# Shaping a minibinder against Cmr5

The target was Cmr5 from Bacillaceae, a small subunit of the type III-B CRISPR interference complex.

Target sequence: MKSLDAHYANIALQSIQELEKSDEAFKTSFGSLCHQFPSMVRLNGLRLTVAFYESKKENTAHARYLAGLKAALGVSISANDIPERGAEYRRMTEQALRASIWFKRYAEAILKCSPTSEPVREGDV

Starting binder, 65 residues: FYPPGLIVNDQIIEEAEGNKRVLEQILAEMADDGDDDAADSEEYQAYREMLEFNQYILEQYRAAQ

Structure prediction before any mutation:
């Protein structure tokens, strides 16, 4: 029997394993986003955090993070597709936060990222 | 720039205004700690970018009024 956490963990693991071949600057950026995302959602709300990540260029760590999150949640997440308010919005926010914890755990374990890593330098990604 | 396809309505504006207020307070507190390294921190930069994003949304909406 599979739990939601087991599902999120599996998708997060796959997403991060695909990044092991990426250069170190990109992996560092991605790890930083994994660390930051839960706090951003709590402060900024899910919709505007997703919109902010979508505002970045396509080949950035932000875009890659959203792709992983969409895979974990099993929906095509766009800021416009997220429920406006109510219980469904809160439930989706809670699910995103739960999935994001697995991204954070695997980023630390596999990409060797820490919460206080130096930011990505220009010219790498 | 403006995220592609984002629909801005009263709910989004209400959220952006609240986010701006909270982020302004957090950034001010981080700068006020007297730690010169706070402005260079990864966390500070992320909050600043998010604040700028919320401000941009508000500016675009108000300009369209």
């Amino acid at each position: 029997m599979k739990s939601l956490d087991a599902h999120y963990a599996n998708i997060a693991l796959q997403s991060i394993q695909e990044l092991e071949k990426s250069d170190e600057a990109f992996k560092t950026s991605f790890g930083s986003l994994c660390h930051q995302f839960p706090s951003m959602v709590r402060l900024n709300g899910l919709r505007l955090t997703v919109a902010f990540y979508e505002s970045k260029k396509e080949n950035t760590a932000h875009a890659r993070y959203l792709a992983g999150l969409k895979a974990a949640l099993g929906v095509s997440i766009s800021a416009n597709d997220i429920p406006e308010r109510g219980a469904e919005y809160r439930r989706m926010t809670e699910q995103a936060l739960r999935a994001s914890i697995w991204f954070k755990r695997y980023a630390e374990a596999i990409l060797k990222c820490s919460p206080t890593s130096e930011p990505v330098r220009e010219g790498d990604v | 720039f403006y995220p592609p396809g984002l629909i801005v309505n009263d709910q989004i504006i209400e959220e952006a205004e609240g986010n701006k207020r909270v982020l302004e307070q957090i950034l001010a507190e981080m700068a006020d700690d007297g730690d010169d390294d706070a402005a260079d921190s990864e966390e500070y930069q992320a909050y600043r970018e998010m604040l700028e994003f919320n401000q941009y949304i508000l500016e675009q909406y108000r300009a369209a009024q």

The site was a mostly helical face of Cmr5. A hydrophobic patch formed by M40, L43, L48, A51 and F52 surrounded the polar N44, with R47, K56, N80 and E84 nearby. The binder met it with an N-terminal loop and helices 1 and 3. All the structures and effects described here were computed, with each design judged at its predicted interface, and none was measured.

Every replacement was in the binder, and each candidate was built on the running best and compared with it.

## Around L43 and F52 of the target

The first candidate carried Y47V/E49W, both in helix 3, and was predicted to bind more loosely. Y47 had rested against the target's M40 and L43, while E49 lay along its F52 and formed a salt bridge with its K56. The variant could not be placed reliably, so its contacts were unknown. Valine has much less reach than tyrosine, and tryptophan cannot form a salt bridge, so either could have been responsible. The starting design remained the running best.

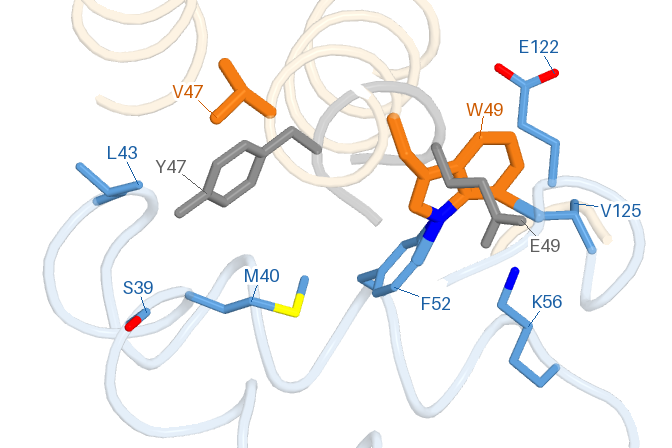
Y47V/E49W near the target's M40, L43, F52 and K56, with old side chains in gray, new ones in orange and target residues in blue. The close-ups each come from a single predicted structure, whose polar contacts are dashed; some don't hold up in repeat predictions, and the text doesn't count them.

As a result of F1S/I26V, predicted affinity rose sharply, and this candidate became the running best. F1, at the tip of the loop, had only grazed the target's S55, and serine made no lasting contact. In helix 1, V26 leaned on the target's L43 just as isoleucine had. Removing an exposed aromatic ring or easing the fit at L43 may have helped, but the contacts did not explain so large a gain.

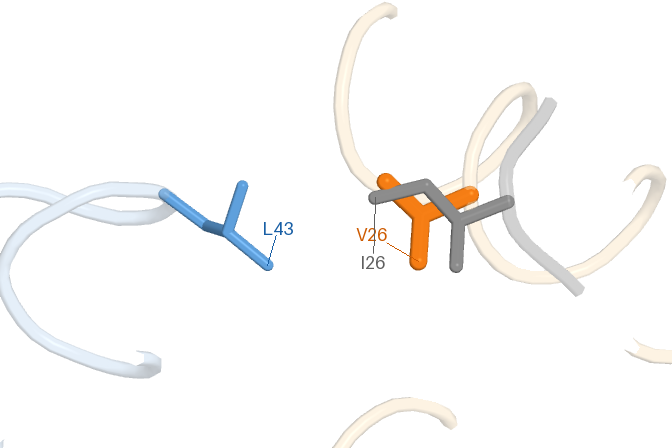
I26V beside the target's L43.

## The polar contacts of helix 1

Q11K/N19S, both in helix 1, was a probable impairment of predicted binding and was dropped. Q11 had lain against the target's E84 and R85, whereas lysine only brushed E84 and formed no salt bridge despite the opposite charge. N19 had hydrogen-bonded to both the side chain and the backbone of the target's N44. Serine kept the side-chain bond but switched its backbone partner to L43. The binder's F53 also gained contact with the target's S55. Poorer packing at position 11 or the shorter side chain at 19 could account for the loss.

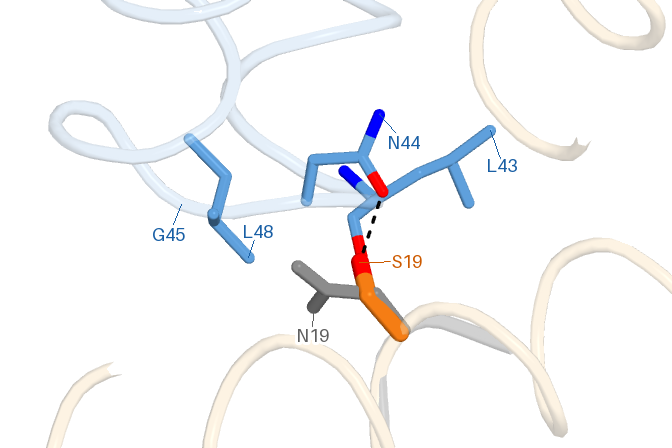
N19S among the target's L43, N44, G45 and L48.

With S1Q/E15Q in place, the modelled binder held the target more loosely, and the pair was set aside. Position 1 had no stable contact either way. E15, in helix 1, had formed a salt bridge with the target's R47, while glutamine merely skimmed its L48. Since the two side chains are nearly the same size, the missing charge was the likeliest cause.

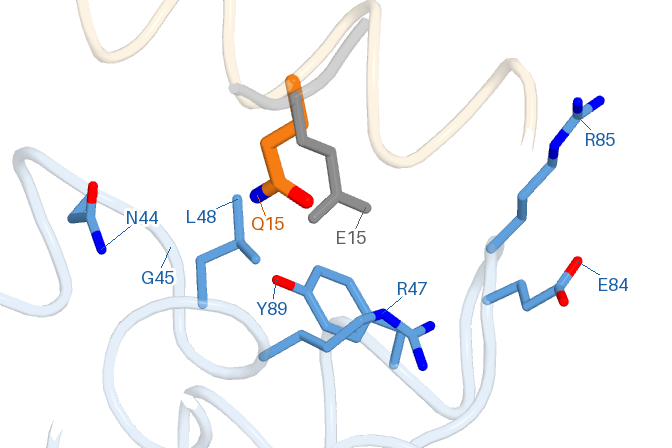
E15Q near the target's R47, L48, E84 and R85.

## The rim and the N-terminal loop

Following E42P/E52R, both in helix 3, computed affinity increased, and both were carried forward. E42 gave up a hydrogen bond to the target's S32, and proline made only glancing contact with its Q36. The binder's neighbouring E43 picked up a hydrogen bond to the target's H35, while position 52 stayed clear of the target. Proline is often comfortable at the beginning of a helix and may have steadied this one, though the contacts gave no clear explanation.

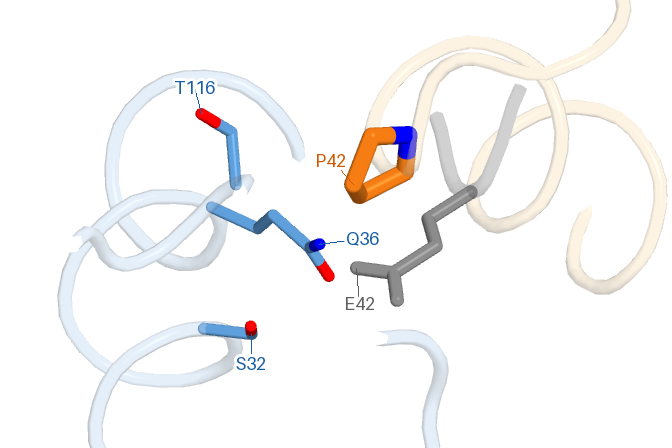
E42P near the target's S32 and Q36.

L6F/Q11I/V22R looked like an improvement in predicted binding and became the running best. In the loop, L6 had rested on the target's A51, and phenylalanine spread across L48, A51 and A79. In helix 1, I11 kept the packing on the target's E84 but let go of R85. R22 exchanged valine's packing on the target's L43 for a hydrogen bond to that residue's backbone.

Nearby, the binder's P3 gained contact with the target's A51 and E54, and its I12 with L48. Against that, the binder's I7 lost its backbone hydrogen bond and packing with the target's N80, and the bond from E43 to the target's H35 disappeared. Broader coverage of the hydrophobic patch plausibly outweighed these losses, but no single replacement could be credited.

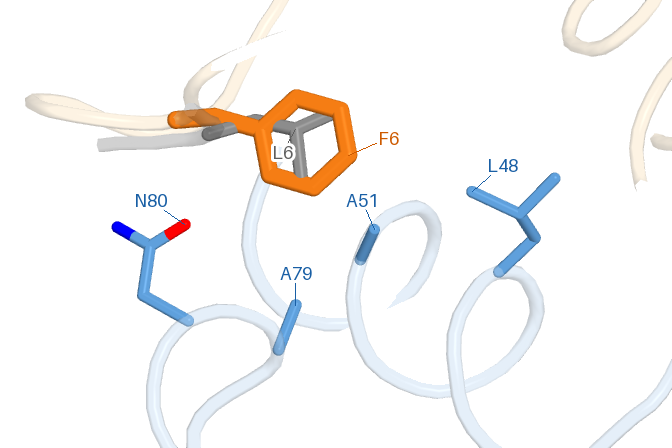
L6F with the target's L48, A51, A79 and N80.

With D35G/Y44F, the binder was expected to bind about as before, so the running best stood. Position 35 lay in the loop before helix 3 and position 44 within that helix. Neither engaged the target before or after, which probably explained why losing a charge and a hydroxyl mattered little.

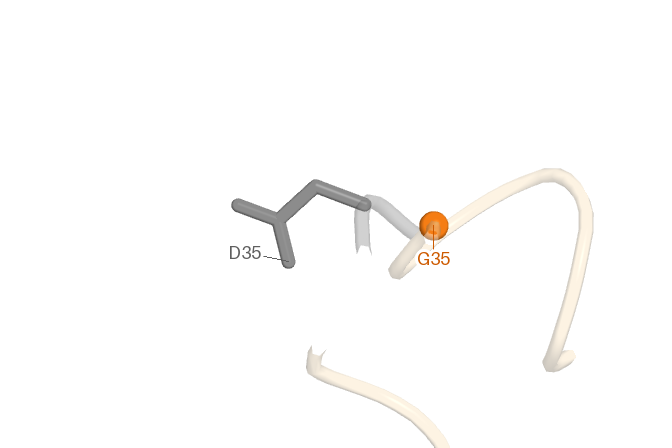
D35G, with no target residue near enough to be drawn.

## Helix 3 along the hydrophobic patch

As a result of I7L/V26I/M50S, predicted affinity decreased, and the candidate was discarded. M50, in helix 3, had nestled among the target's M40, N44, T49 and F52. Serine hydrogen-bonded to N44 and touched L43 but was too small to fill the same space. L7 lost the loop's faint contact at that position with the target's N80, and I26 in helix 1 no longer met its L43.

The whole binder shifted. Its V8, I11 and E15 found new contacts with the target's N80, R47 and L48, respectively. However, its P3 left the target's A51 and E54, and its G5 lost a backbone hydrogen bond to N80. Removing the methionine anchor was a plausible cause, though it was not tested alone.

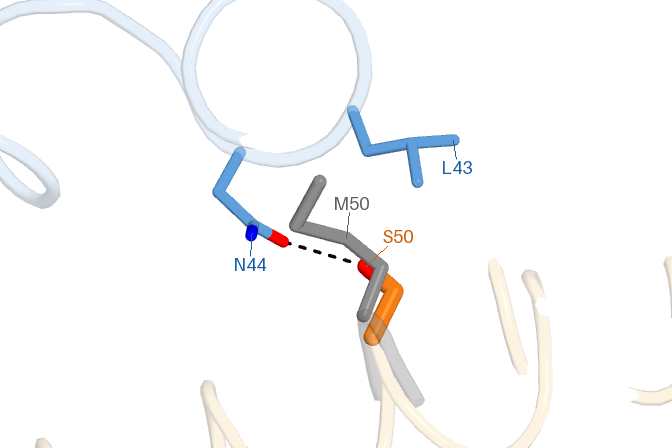
M50S near the target's L43 and N44, with the old binder laid onto the new pose.

I11K/F53Q/N54K came out as a probable severe impairment of modelled binding and was not kept. I11, in helix 1, had lain against the target's E84. In helix 3, F53 had covered the target's A51 and F52, and N54 had hydrogen-bonded to its N44. No dependable pose emerged for the variant. Glutamine is a poor cover for a hydrophobic surface, and lysine is much longer than asparagine and cannot accept a hydrogen bond, so several contacts may have failed together.

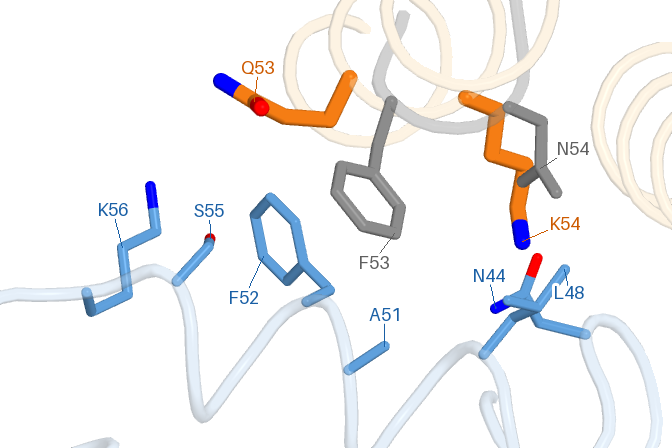
F53Q/N54K near the target's N44, A51 and F52, with the variant laid onto the earlier design's pose.

Once D10E/Q45K was introduced, predicted binding stayed about the same, and the running best was unchanged. These positions, in helices 1 and 3, made no lasting contact with the target in either form. A longer acid and an added positive charge were apparently tolerated there.

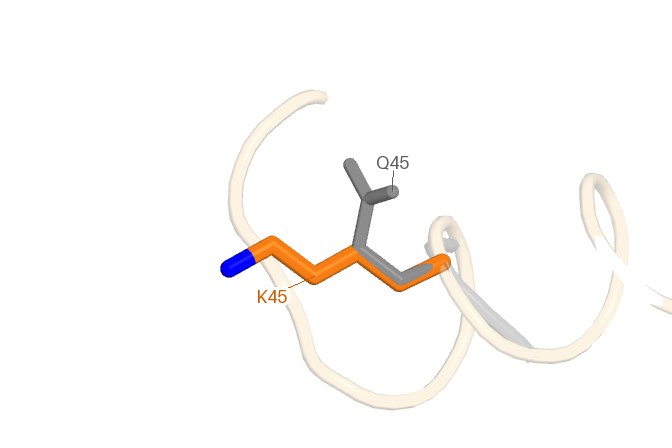
Q45K, with no target residue close enough to be shown.

With A46I/E49A, both in helix 3, computed affinity fell, and neither was retained. A46 had sat lightly against the target's Q36 and M40, and isoleucine pressed on both and reached V125. A49 still touched the target's F52 but could not keep the salt bridge to K56. The binder's I7 regained its backbone bond to the target's N80, while its Y47 lost contact with M40. The extra packing at position 46 may have displaced the tyrosine, or simply failed to repay the lost salt bridge.

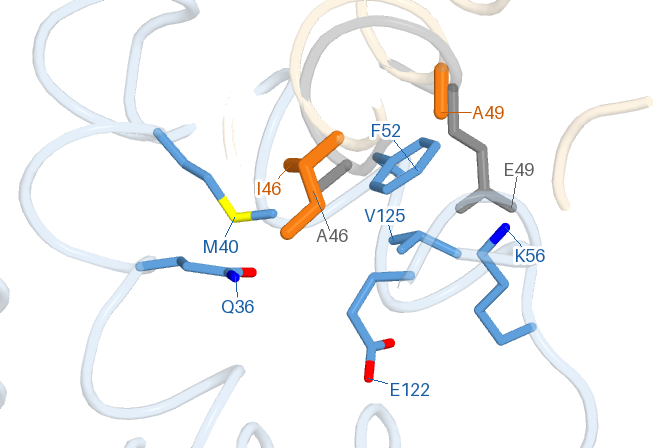
A46I/E49A near the target's Q36, M40, F52, K56 and V125.

P42L/A46Q, again in helix 3, was a probable setback for predicted binding and was dropped. Like proline, L42 stayed at the margin, brushing the target's S32 and Q36. Q46 lay against the target's M40 and hydrogen-bonded to its H62. Yet the binder's Y47 again lost M40, and its M50 lost the target's T49. Both larger residues tried at position 46 thus coincided with Y47 leaving M40, suggesting that alanine left room for its neighbours.

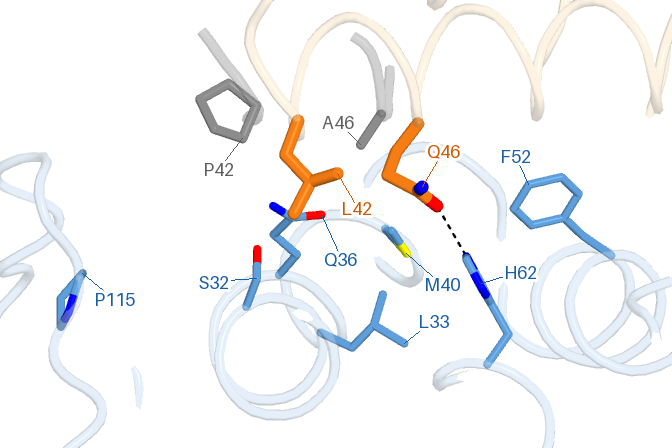
P42L/A46Q near the target's S32, Q36, M40 and H62.

With R22M/F53T in place, the binder was predicted to bind far more loosely, and the running best stood. The variant had no trustworthy placement. Methionine in helix 1 could not reproduce the hydrogen bond from arginine's side chain to the backbone of the target's L43. Threonine in helix 3 offered much less surface than phenylalanine to the target's A51 and F52. Both candidates that put a polar residue at position 53 fared very poorly, pointing to a need for the ring, although each carried other changes.

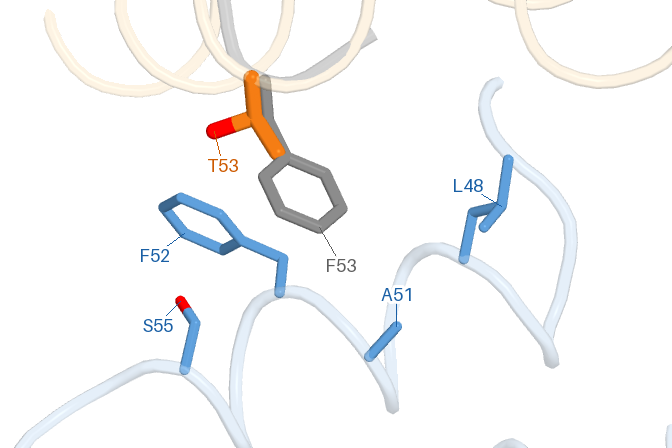
F53T near the target's L48, A51, F52 and S55, with the variant laid onto the earlier design's pose.

## The loop and the helices around R47 and L48 of the target

As a result of P3T/F6W/R22H, predicted affinity dropped steeply, and the candidate was rejected. In the loop, P3 had lain across the target's A51, E54 and S55, but threonine made no stable contact. Tryptophan abandoned phenylalanine's place on the target's L48, A51 and A79 and only grazed N80. In helix 1, H22 brushed the target's L43 without the backbone hydrogen bond. The binder's E15 also lost its packing on the target's R47, and its I57 lost L48. Tryptophan may have been too large for a space that suited phenylalanine, and losing proline may have loosened the loop.

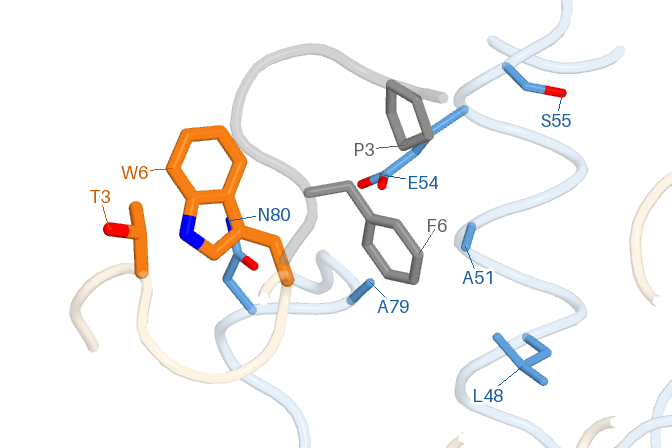
P3T/F6W near the target's L48, A51, E54, S55, A79 and N80.

I7N/E15I was a probable major impairment of computed binding and was not carried forward. I7, in the loop, had made only slight contact with the target's N80, whereas E15 in helix 1 both lay along its R47 and formed a salt bridge with it. The variant's position was too uncertain to read contacts from. Isoleucine could not pair with the arginine, and asparagine might also have unsettled the loop.

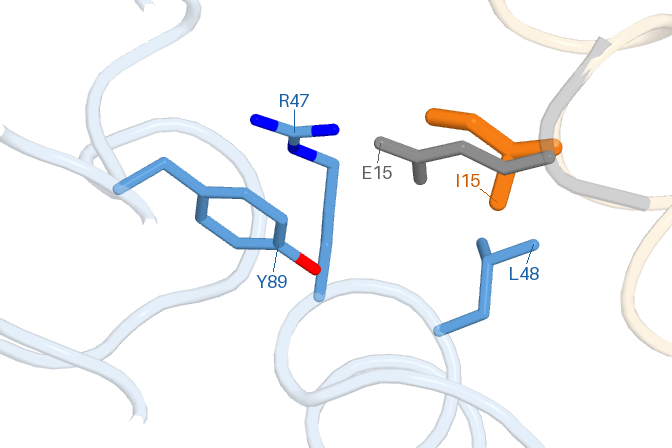
E15I near the target's R47, L48 and Y89, with the variant laid onto the earlier design's pose.

Once I7L/E15L/L23F was introduced, the binder was expected to bind far more loosely, and it too was set aside. Again no pose was reliable. I7 in the loop had only skimmed the target's N80, and L23 in helix 1 its L43 and N44, where phenylalanine might have been crowded. Leucine at position 15 ruled out the salt bridge to the target's R47. Glutamine, isoleucine and leucine there had all accompanied losses, which argued for the negative charge, though none was tried alone.

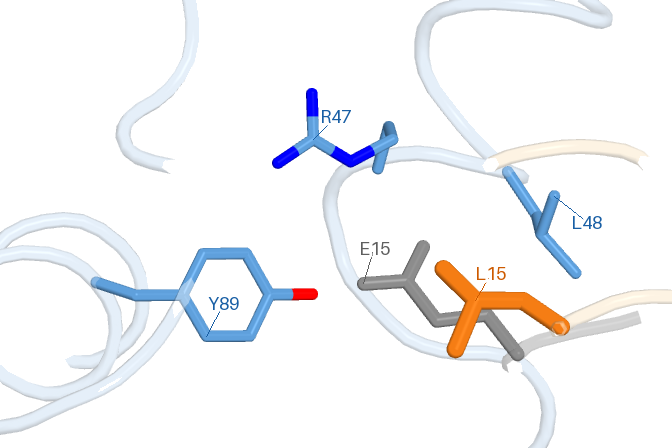
E15L with the target's R47, L48 and Y89.

With D36E/Q45K, predicted affinity held roughly level, and the running best stayed. Neither position 36 in helix 2 nor position 45 in helix 3 engaged the target before or after. The result fitted the earlier tolerance of lysine at position 45.

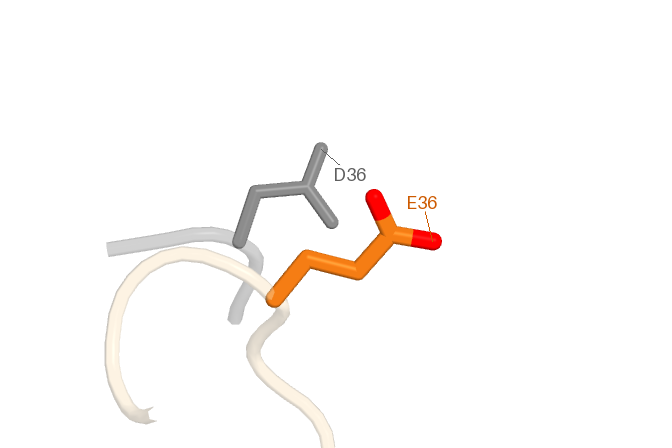
D36E, with no target residue within drawing distance.

## What Cmr5 wants from a binder

The best design overall combined F1S/I26V, E42P/E52R and L6F/Q11I/V22R. It was predicted to bind far better than the starting design, with a confidently modelled interface.

Final sequence: SYPPGFIVNDIIIEEAEGNKRRLEQVLAEMADDGDDDAADSPEYQAYREMLRFNQYILEQYRAAQ

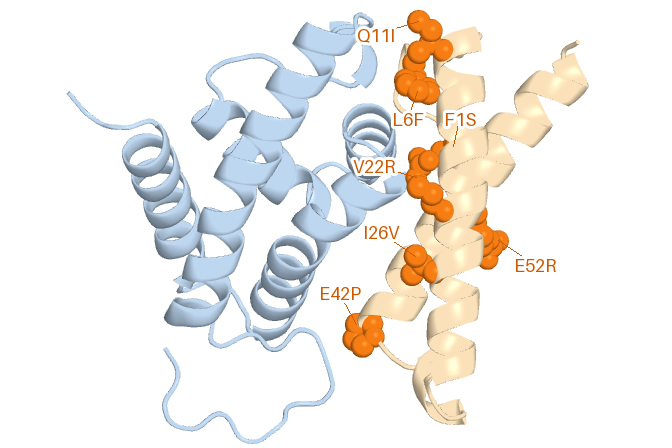
The whole final complex, with the target in pale blue, the binder in pale orange and the side chains that differ from the start as orange spheres.

Because replacements always came in groups, the preferences at individual positions remained inferences. The predictions favored broad nonpolar coverage of the target's central patch. In helix 3, that meant Y47 on the target's M40 and L43, M50 among M40, T49 and F52, F53 on A51 and F52, and I57 on L48. The binder's loop added P3 and F6 around the target's A51, with phenylalanine a better apparent fit than tryptophan. Helix 1 contributed I11 on the target's E84, I12 on R47 and L48, and a compact V26 on L43.

Around that core, the predictions favored specific polar partners: glutamates at binder positions 15 and 49 for the target's R47 and K56, and asparagines at 19 and 54 for its N44. The binder's R22 reached the backbone of the target's L43, and the backbone of its G5 bonded to N80.

The predictions disfavored removing either glutamate, putting small or polar residues at binder positions 47, 50 or 53, enlarging A46, and placing lysine at 11. Positions 10, 35, 36, 44 and 45 made no lasting contact with the target and tolerated the replacements tried, with no clear predicted gain.